A proline in a loop of Beta-Ig-H3/fasciclin from Euryarchaeota is the most distinctive residue of the site considered here, which also takes in hydrophobic helical residues and several acidic side chains. The binder is a nanobody of 113 residues.

Target sequence: MKSILATLRESGSFDVFLDLVRTAGMEERLSTEGPYTLFVPDDDAFHEISRPELEAIRRNADRLGDTLNYHIVPGVHSMIDLLGIRTLRSLQGGDLAVEVAPEGVLVNDVAVVEADAWCTNGICHAVSALLLPPVARAVAVHG

Starting nanobody sequence: QVQLVESGGGLVQPGRSLRLSCAASGYNISRRTMAWYRQAPGKQRELVASIWSGGITFYADSVKGRFTISRDNGKNTVYLQMNSLKPEDTAVYYCNVPFKDYWGQGTQVTVSS

Backbone model:
Amino acid sequence: MKSILATLRESGSFDVFLDLVRTAGMEERLSTEGPYTLFVPDDDAFHEISRPELEAIRRNADRLGDTLNYHIVPGVHSMIDLLGIRTLRSLQGGDLAVEVAPEGVLVNDVAVVEADAWCTNGICHAVSALLLPPVARAVAVHG
Amino acid sequence: QVQLVESGGGLVQPGRSLRLSCAASGYNISRRTMAWYRQAPGKQRELVASIWSGGITFYADSVKGRFTISRDNGKNTVYLQMNSLKPEDTAVYYCNVPFKDYWGQGTQVTVSS
Repeated sequence: MKSILATLRESGSFDVFLDLVRTAGMEERLSTEGPYTLFVPDDDAFHEISRPELEAIRRNADRLGDTLNYHIVPGVHSMIDLLGIRTLRSLQGGDLAVEVAPEGVLVNDVAVVEADAWCTNGICHAVSALLLPPVARAVAVHG
Repeated sequence: QVQLVESGGGLVQPGRSLRLSCAASGYNISRRTMAWYRQAPGKQRELVASIWSGGITFYADSVKGRFTISRDNGKNTVYLQMNSLKPEDTAVYYCNVPFKDYWGQGTQVTVSS
């Protein structure tokens, strides 16, 4: 059993995501911190986002960090655990909506396509698109 | 190259059984949801059964108690055991990886007197 980072490297199917992690300086988080549940887009998942939009995220350090942290949830949530969960709070602070269908689990309407990859510091689930955090809103000060 | 190959279809009398197989190549099914769909003439393709990572299964109401989905990860193969077959089960049955565009060619099941 390997860390999240090592597991993704060994797979060979997560090169785009790993490049984003390296660019953000977040490799230590995925190798030593946790325990985490990672919802990780595979390389095919990046066909769902345009190159200009992906590059816009990549160039902005705060946005890239927020986006990557949005894929990380504290704690270990297996596919069985997800059956009983409607909402997860990401490290970015935004919520992920969990929906269960007969065909599998959707996170923010993005499909889990491979699940339950156990790691030393958590668990990984592959998803069919990059998860984009909601646009930040100003805190309401009325009241 | 991902391929899904269905087999085991045929013509059977009502009340009989068939076992469908879906052999996957170029794609490891062990941690993935696999599904059987069916499509009768003039109808939309419908989900029959799915099996998730960890062994969770789902069935359409019309087949519950009669059909069983299973997998053999060592053979990279998914099965659909179909018992107590009815004429309404007549369709082409497809193996699929849900949320990926990986489909087999289908296998015909005909239930007729």

Residues are numbered sequentially along each chain, not by an antibody scheme. Every structure and outcome reflects a computed view of the interface, and none is a laboratory measurement.

In the starting model, the nanobody's CDR2 meets that proline, target P102, along with target M79, I80 and L83. CDR1 lies along the target strand from E114 to A117, while CDR3 reaches target E103, L106 and D42. Each mutant is made from the best design so far, termed the reference.

## Mutant 1: positions 50 and 98

The binder receives S to Y at position 50 and P to I at position 98. In the reference, S50 hydrogen-bonds to the backbone of target P102, and P98 rests against target E103. When it comes to this pair, predicted binding gets far worse. No reliable pose emerges. Tyrosine may be too large for the serine's place, although the two substitutions cannot be separated.

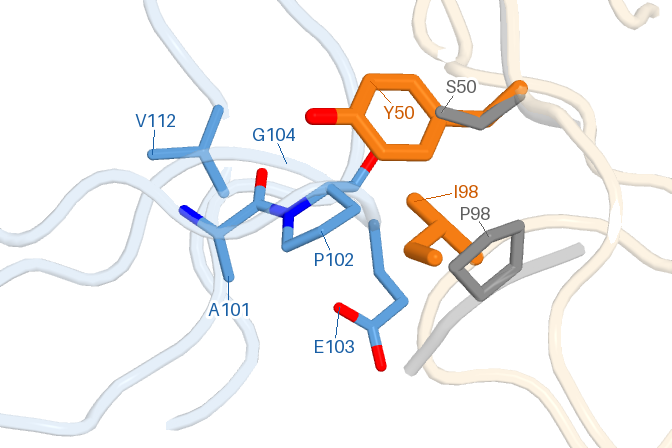
S to Y at position 50 and P to I at position 98, overlaid on the reference pose, with old side chains gray, new ones orange and target residues, including P102 and E103, blue. Each close-up shows one of several predicted models, with close polar atoms joined by dashes; the text follows the consensus of the predictions, so the two can differ.

## Mutant 2: position 32

R to L at position 32 replaces a CDR1 arginine that lies against target E114 and forms a salt bridge with it. The computed verdict is that the change destabilizes binding. Leucine only grazes E114, and the nanobody sits differently. It appears to give up the arginine's interaction without supplying anything that holds the loop in place.

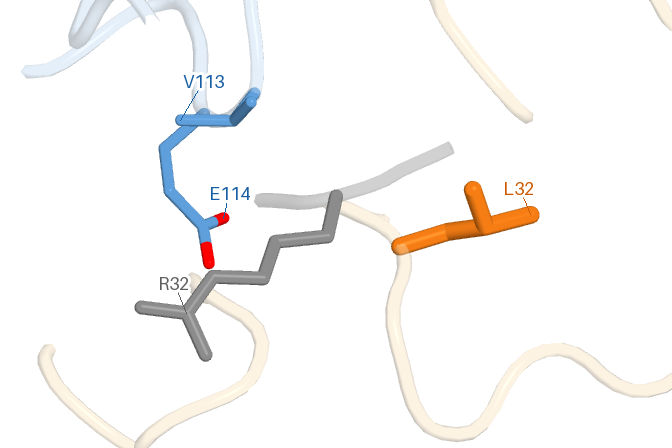
R to L at position 32, beside target V113 and E114.

## Mutant 3: position 52

W to I at position 52 alters a CDR2 residue that touches target M79, L83, V100, E103, G104 and V105 and hydrogen-bonds to the P102 backbone. In silico, this substitution should lower affinity. Isoleucine makes only glancing contact with target L83 and G104, and binder P98 loses target E103. A short, branched side chain probably cannot span the surface between helix and loop as a flat ring does.

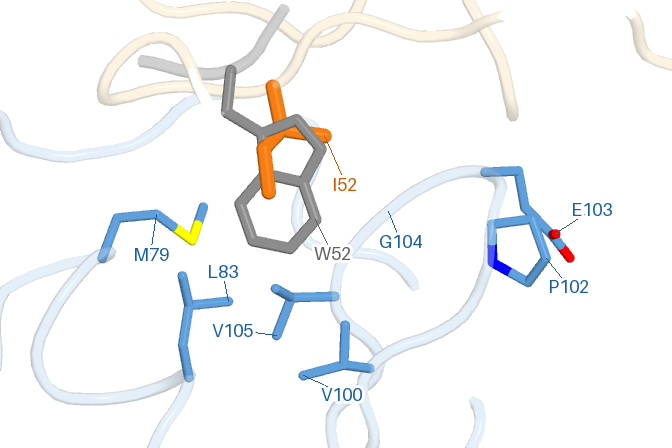
W to I at position 52, among target M79, L83, P102 and G104.

## Mutant 4: positions 56 and 98

This mutant combines I to P at position 56 with P to V at position 98. Binder I56 contacts target I80 and L83, and binder P98 contacts target E103. Predicted binding stays about where it was, and the reference is kept. In an altered pose, the new proline has no steady partner, while the valine meets target M79. The rearrangement may offset what is lost, so it says little about tolerance within the original pose.

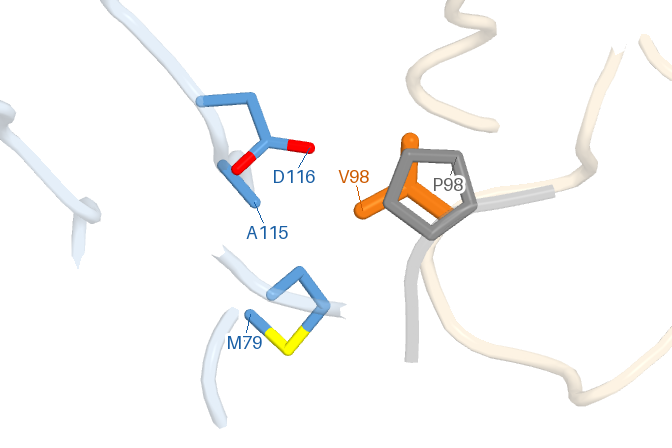
P to V at position 98 near target M79, A115 and D116, with the old binder overlaid on the new pose.

## Mutant 5: positions 58 and 98

F to V at position 58 and P to R at position 98 replace binder residues that lean on target P102 and E103, respectively. The modelled effect is strongly destabilizing for binding. The nanobody cannot be placed with confidence, despite the new positive charge at a position facing glutamate. Reduced cover for the target proline, the bulk of arginine, or both could be responsible.

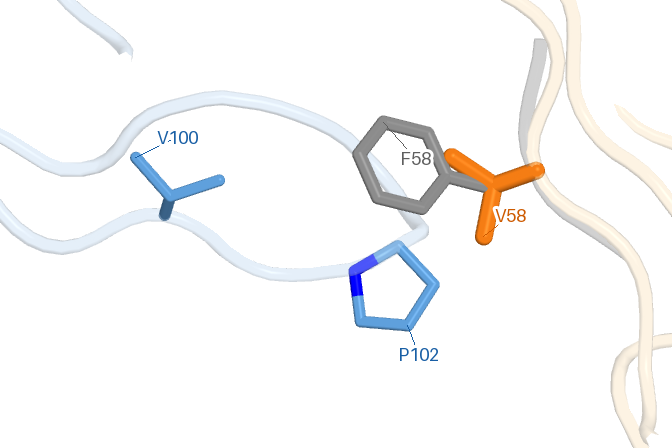
F to V at position 58, overlaid on the reference pose beside target V100 and P102.

## Mutant 6: positions 56 and 99

Here I to V at position 56 accompanies F to Y at position 99. The binder's isoleucine touches target I80 and L83, and its phenylalanine lies across target E103, G104, L106 and A111. In silico, the pair should lower affinity greatly. Conservative as both substitutions look, no dependable complex results. Valine may fall short of the helix, or the tyrosine hydroxyl may be buried without a partner.

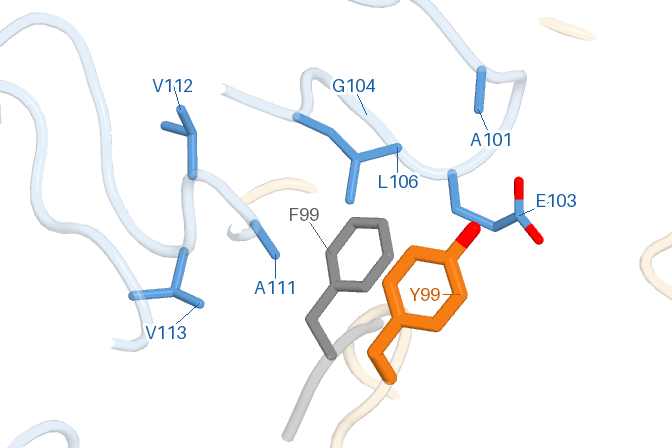
F to Y at position 99, overlaid on the reference pose near target E103, G104, L106 and A111.

## Mutant 7: position 53

S to R at position 53 replaces a CDR2 serine that sits against target A115 and hydrogen-bonds to target D116. With this substitution, predicted binding gets much worse. No clear pose remains to show whether arginine pairs with the aspartate. The likely difficulty is space, since a long side chain may not fit where serine approaches the strand closely.

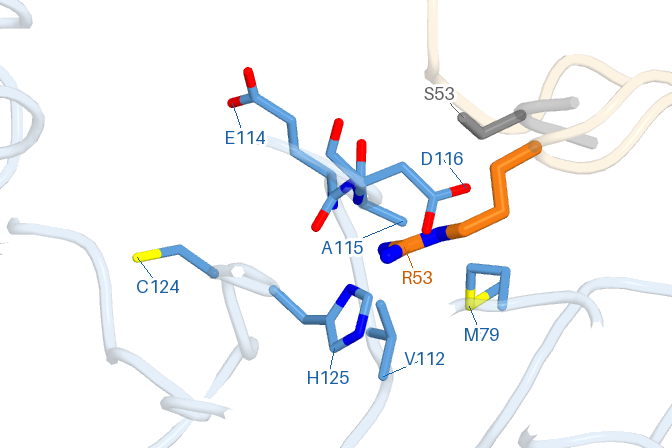
S to R at position 53, overlaid on the reference pose near target M79, A115 and D116.

## Mutant 8: position 52

W to T at position 52 removes the binder ring that bridges target M79 and L83 and the loop around P102. The prediction is a severe destabilization of binding. Unlike isoleucine at this position, threonine leaves no credible pose. Being smaller and more polar, it presumably covers even less of the hydrophobic surface.

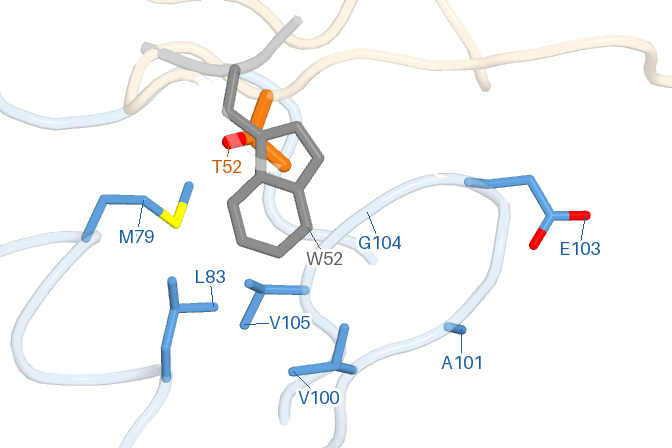
W to T at position 52, with target M79, L83, V100 and G104.

## Mutant 9: positions 32 and 33

CDR1 receives R to E at position 32 and T to G at position 33. The arginine forms a salt bridge with target E114, whereas the threonine only brushes target E103. By computation, these substitutions should sharply reduce affinity. The mutant has no well-defined placement. Glutamate may be repelled by the acidic surface, and glycine may loosen the loop, but neither effect is isolated.

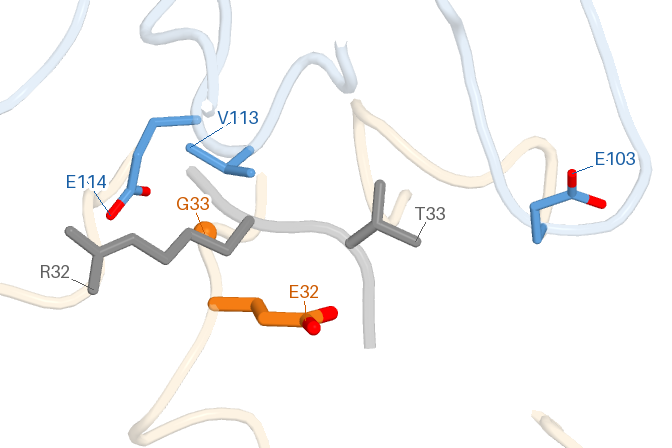
R to E at position 32 and T to G at position 33, near target E103, V113 and E114.

## Mutant 10: positions 31 and 99

R to T at position 31 is paired with F to Y at position 99. Binder R31 lies along target E114, A115 and A117, with a salt bridge to E114 and a backbone hydrogen bond to A115. Binder F99 covers target E103, G104, L106 and A111. Expected binding gets far worse, and the pose becomes uncertain. The tyrosine shared with mutant 6 invites suspicion, although it is accompanied by another substitution both times.

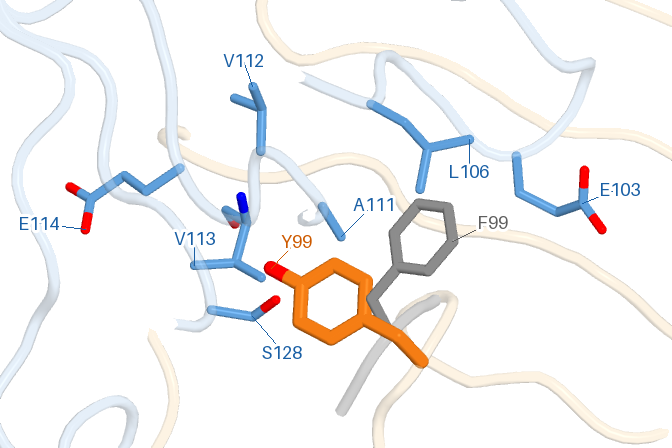
F to Y at position 99, overlaid on the reference pose near target E103, L106, A111 and V113.

## Mutant 11: position 33

T to K at position 33 lengthens a binder side chain that lightly touches target E103. The computed verdict is strongly destabilizing for binding. No trustworthy arrangement of the two proteins is found. Lysine could in principle pair with the glutamate, so the result suggests too little room beside the target loop.

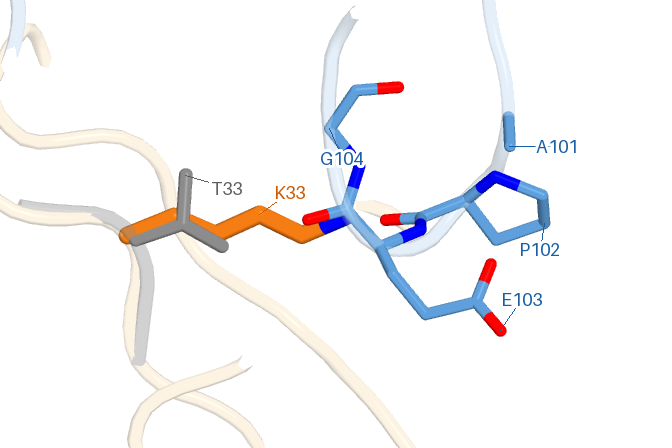
T to K at position 33, overlaid on the reference pose beside target A101 to G104.

## Mutant 12: position 32

R to P at position 32 removes the binder arginine that contacts target E114 and pairs with its charge. In silico, the substitution should raise affinity, and this mutant becomes the reference.

Proline stays against target E114. Binder Y27 gains a hydrogen bond to E114, binder T33 gains one to the target E103 backbone, and binder F99 reaches target V113. Meanwhile, binder R31 loses its salt bridge to E114, and binder W52 and K100 lose contact with target V105 and V113, respectively. Since leucine fares worse here, the benefit plausibly comes from proline restricting the backbone to a shape that suits the target strand.

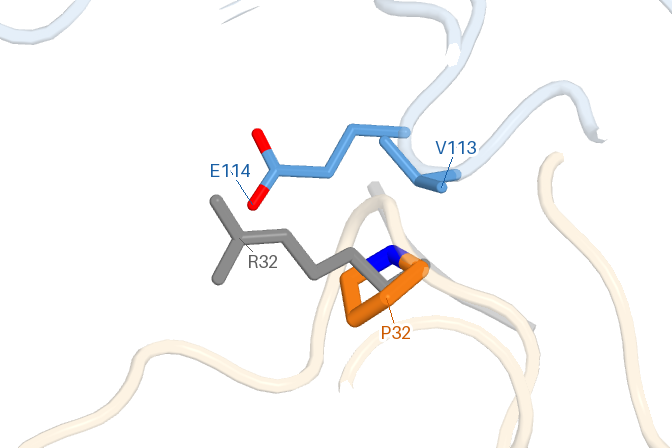
R to P at position 32, beside target V113 and E114.

## Mutant 13: positions 30 and 52

The substitutions are S to E at position 30 and W to F at position 52. Binder S30 has no consistent target contact. Binder W52 now touches target M79, L83, V100, P102, E103 and G104 and hydrogen-bonds to the P102 backbone. Predicted binding gets better, and both substitutions join P32 in the reference.

Binder E30 likewise has no steady partner, while F52 rests on target L83, P102 and G104. Hydrogen bonds from binder T33 and Y37 to target E103 disappear. These sparser contacts do not explain the gain, and neither substitution can be credited alone. Phenylalanine does preserve the flat aromatic face that isoleucine and threonine lack.

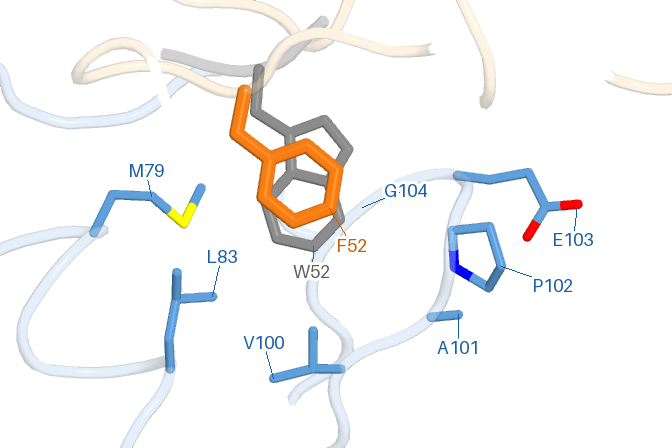
W to F at position 52, among target M79, L83, P102 and G104.

## Mutant 14: positions 52 and 56

CDR2 receives F to I at position 52 and I to E at position 56. The phenylalanine contacts target L83, P102 and G104, and the original isoleucine contacts target I80 and L83. The change is modelled as highly destabilizing for binding, and no convincing pose is left. Losing the ring probably contributes, as in mutant 3, and placing a charge against the hydrophobic helix may add to the cost.

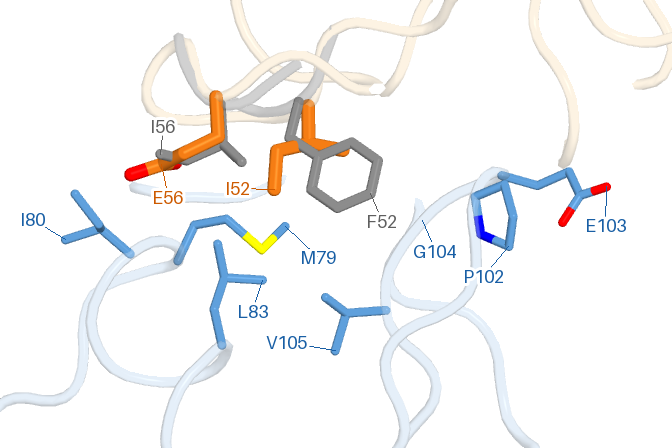
F to I at position 52 and I to E at position 56, overlaid on the reference pose near target I80, L83 and P102.

## Mutant 15: position 33

T to R at position 33 replaces a binder threonine that now sits against target E103. In silico, affinity should fall steeply. The complex has no reliable geometry, just as with lysine. Together, the two mutants suggest that limited space here outweighs any attraction to the glutamate.

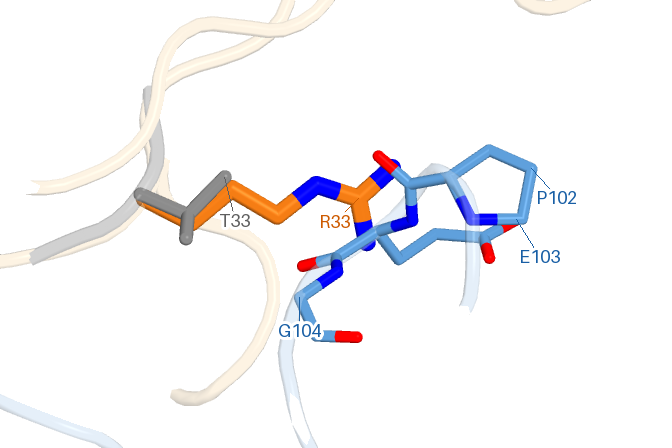
T to R at position 33, overlaid on the reference pose beside target P102, E103 and G104.

## Mutant 16: position 50

S to F at position 50 exchanges the binder serine that hydrogen-bonds to the backbone of target P102. When it comes to this substitution, predicted binding gets far worse. The nanobody finds no settled position. Phenylalanine cannot supply that hydrogen bond and probably crowds the target loop, in keeping with the tyrosine of mutant 1.

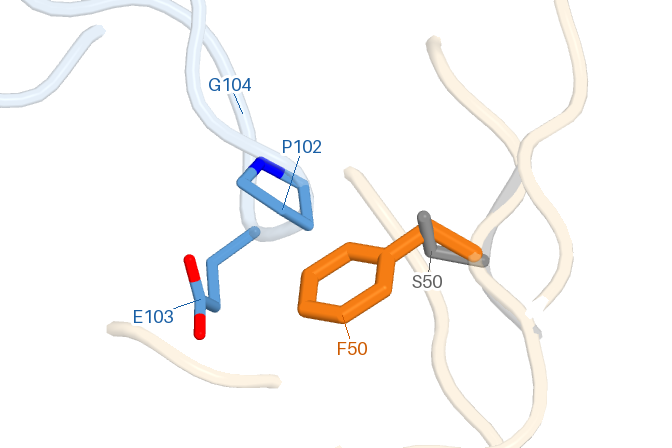
S to F at position 50, overlaid on the reference pose beside target P102, E103 and G104.

## Mutant 17: positions 31 and 98

R to L at position 31 comes with P to V at position 98. Binder R31 touches target E114, A115 and A117 and hydrogen-bonds to the backbones of A115 and D116, while binder P98 touches target E103. The computed verdict is destabilizing for binding.

Leucine retains the E114 contact and the backbone bond to A115, but no longer reaches D116 or A117. Valine still meets E103. Elsewhere, binder F52 gains target M79, and binder T33 loses E103. The reduced hold on the strand is a plausible cause, though a cost from valine cannot be excluded.

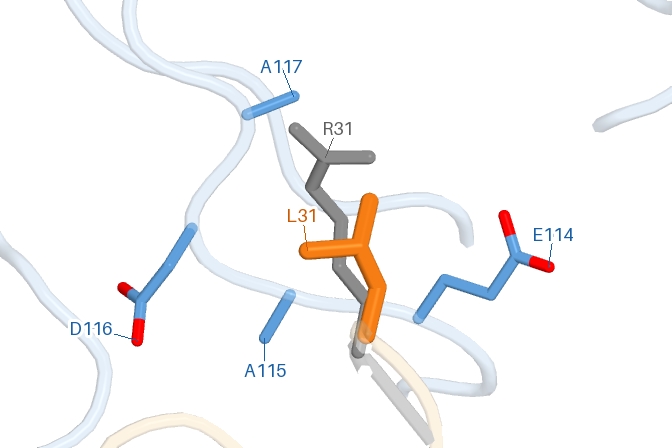
R to L at position 31, along target E114 to A117.

## Mutant 18: position 32

P to N at position 32 replaces the binder proline resting on target E114. In silico, this should lower affinity by a wide margin. Asparagine makes no lasting target contact, and the nanobody adopts a different pose. As with leucine, the shift suggests that this position helps to set how CDR1 meets the strand.

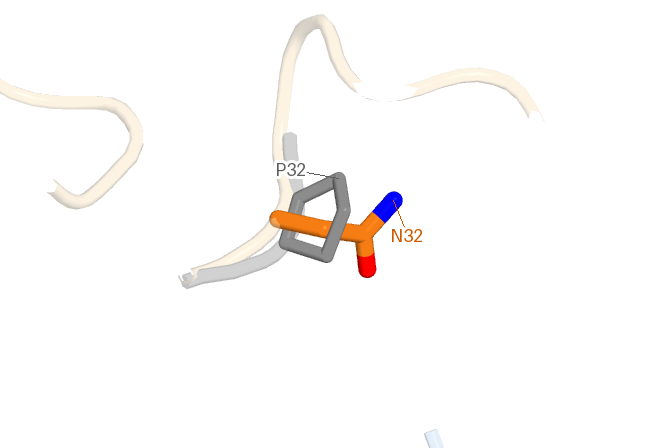
P to N at position 32, with the old binder overlaid on the new pose and no target residue near enough to be drawn.

## The resulting interface

The best design is mutant 13, which carries S to E at position 30, R to P at position 32 and W to F at position 52. Its predicted binding is far better than that of the starting nanobody, although the interface is modelled with only moderate confidence.

Final nanobody sequence: QVQLVESGGGLVQPGRSLRLSCAASGYNIERPTMAWYRQAPGKQRELVASIFSGGITFYADSVKGRFTISRDNGKNTVYLQMNSLKPEDTAVYYCNVPFKDYWGQGTQVTVSS

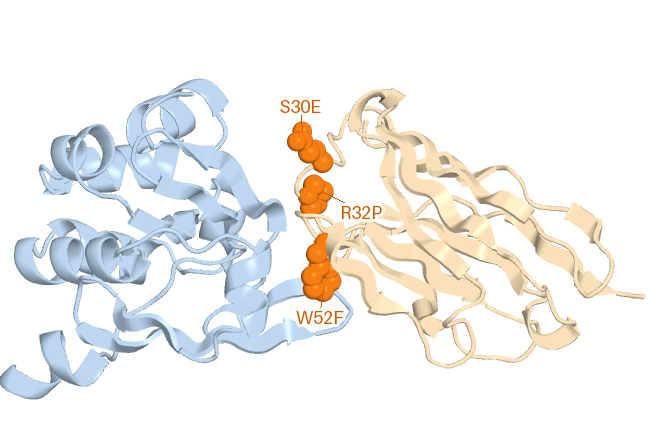
The whole final complex, with the target pale blue, the binder pale orange and side chains that differ from the start as orange spheres.

The predictions favor a binder that fits closely around the loop bearing target P102. Aromatic rings at binder positions 52, 58 and 99 cover this loop, assisted by L47 and P98, while hydrophobic I56 meets target I80 and L83. Small polar residues are preferred at binder positions 33, 50 and 53, where the target lies close. Along the strand from target E114 to A117, the favored arrangement is a long arginine at binder position 31 followed by a rigid proline. Binder K100 adds a salt bridge to target D42. The preferences at positions 31, 56, 58, 98 and 99 rest only on paired substitutions, and positions 47 and 100 are untested.

The predictions disfavor long basic side chains at binder positions 33 and 53, a ring at 50, small branched residues at 52, and leucine or asparagine at 32. Tyrosine at 99 and glutamate at 32 or 56 are also suspect. Acidic as this site is, its modelled preference is for close fit and a well-shaped CDR1 over added positive charge.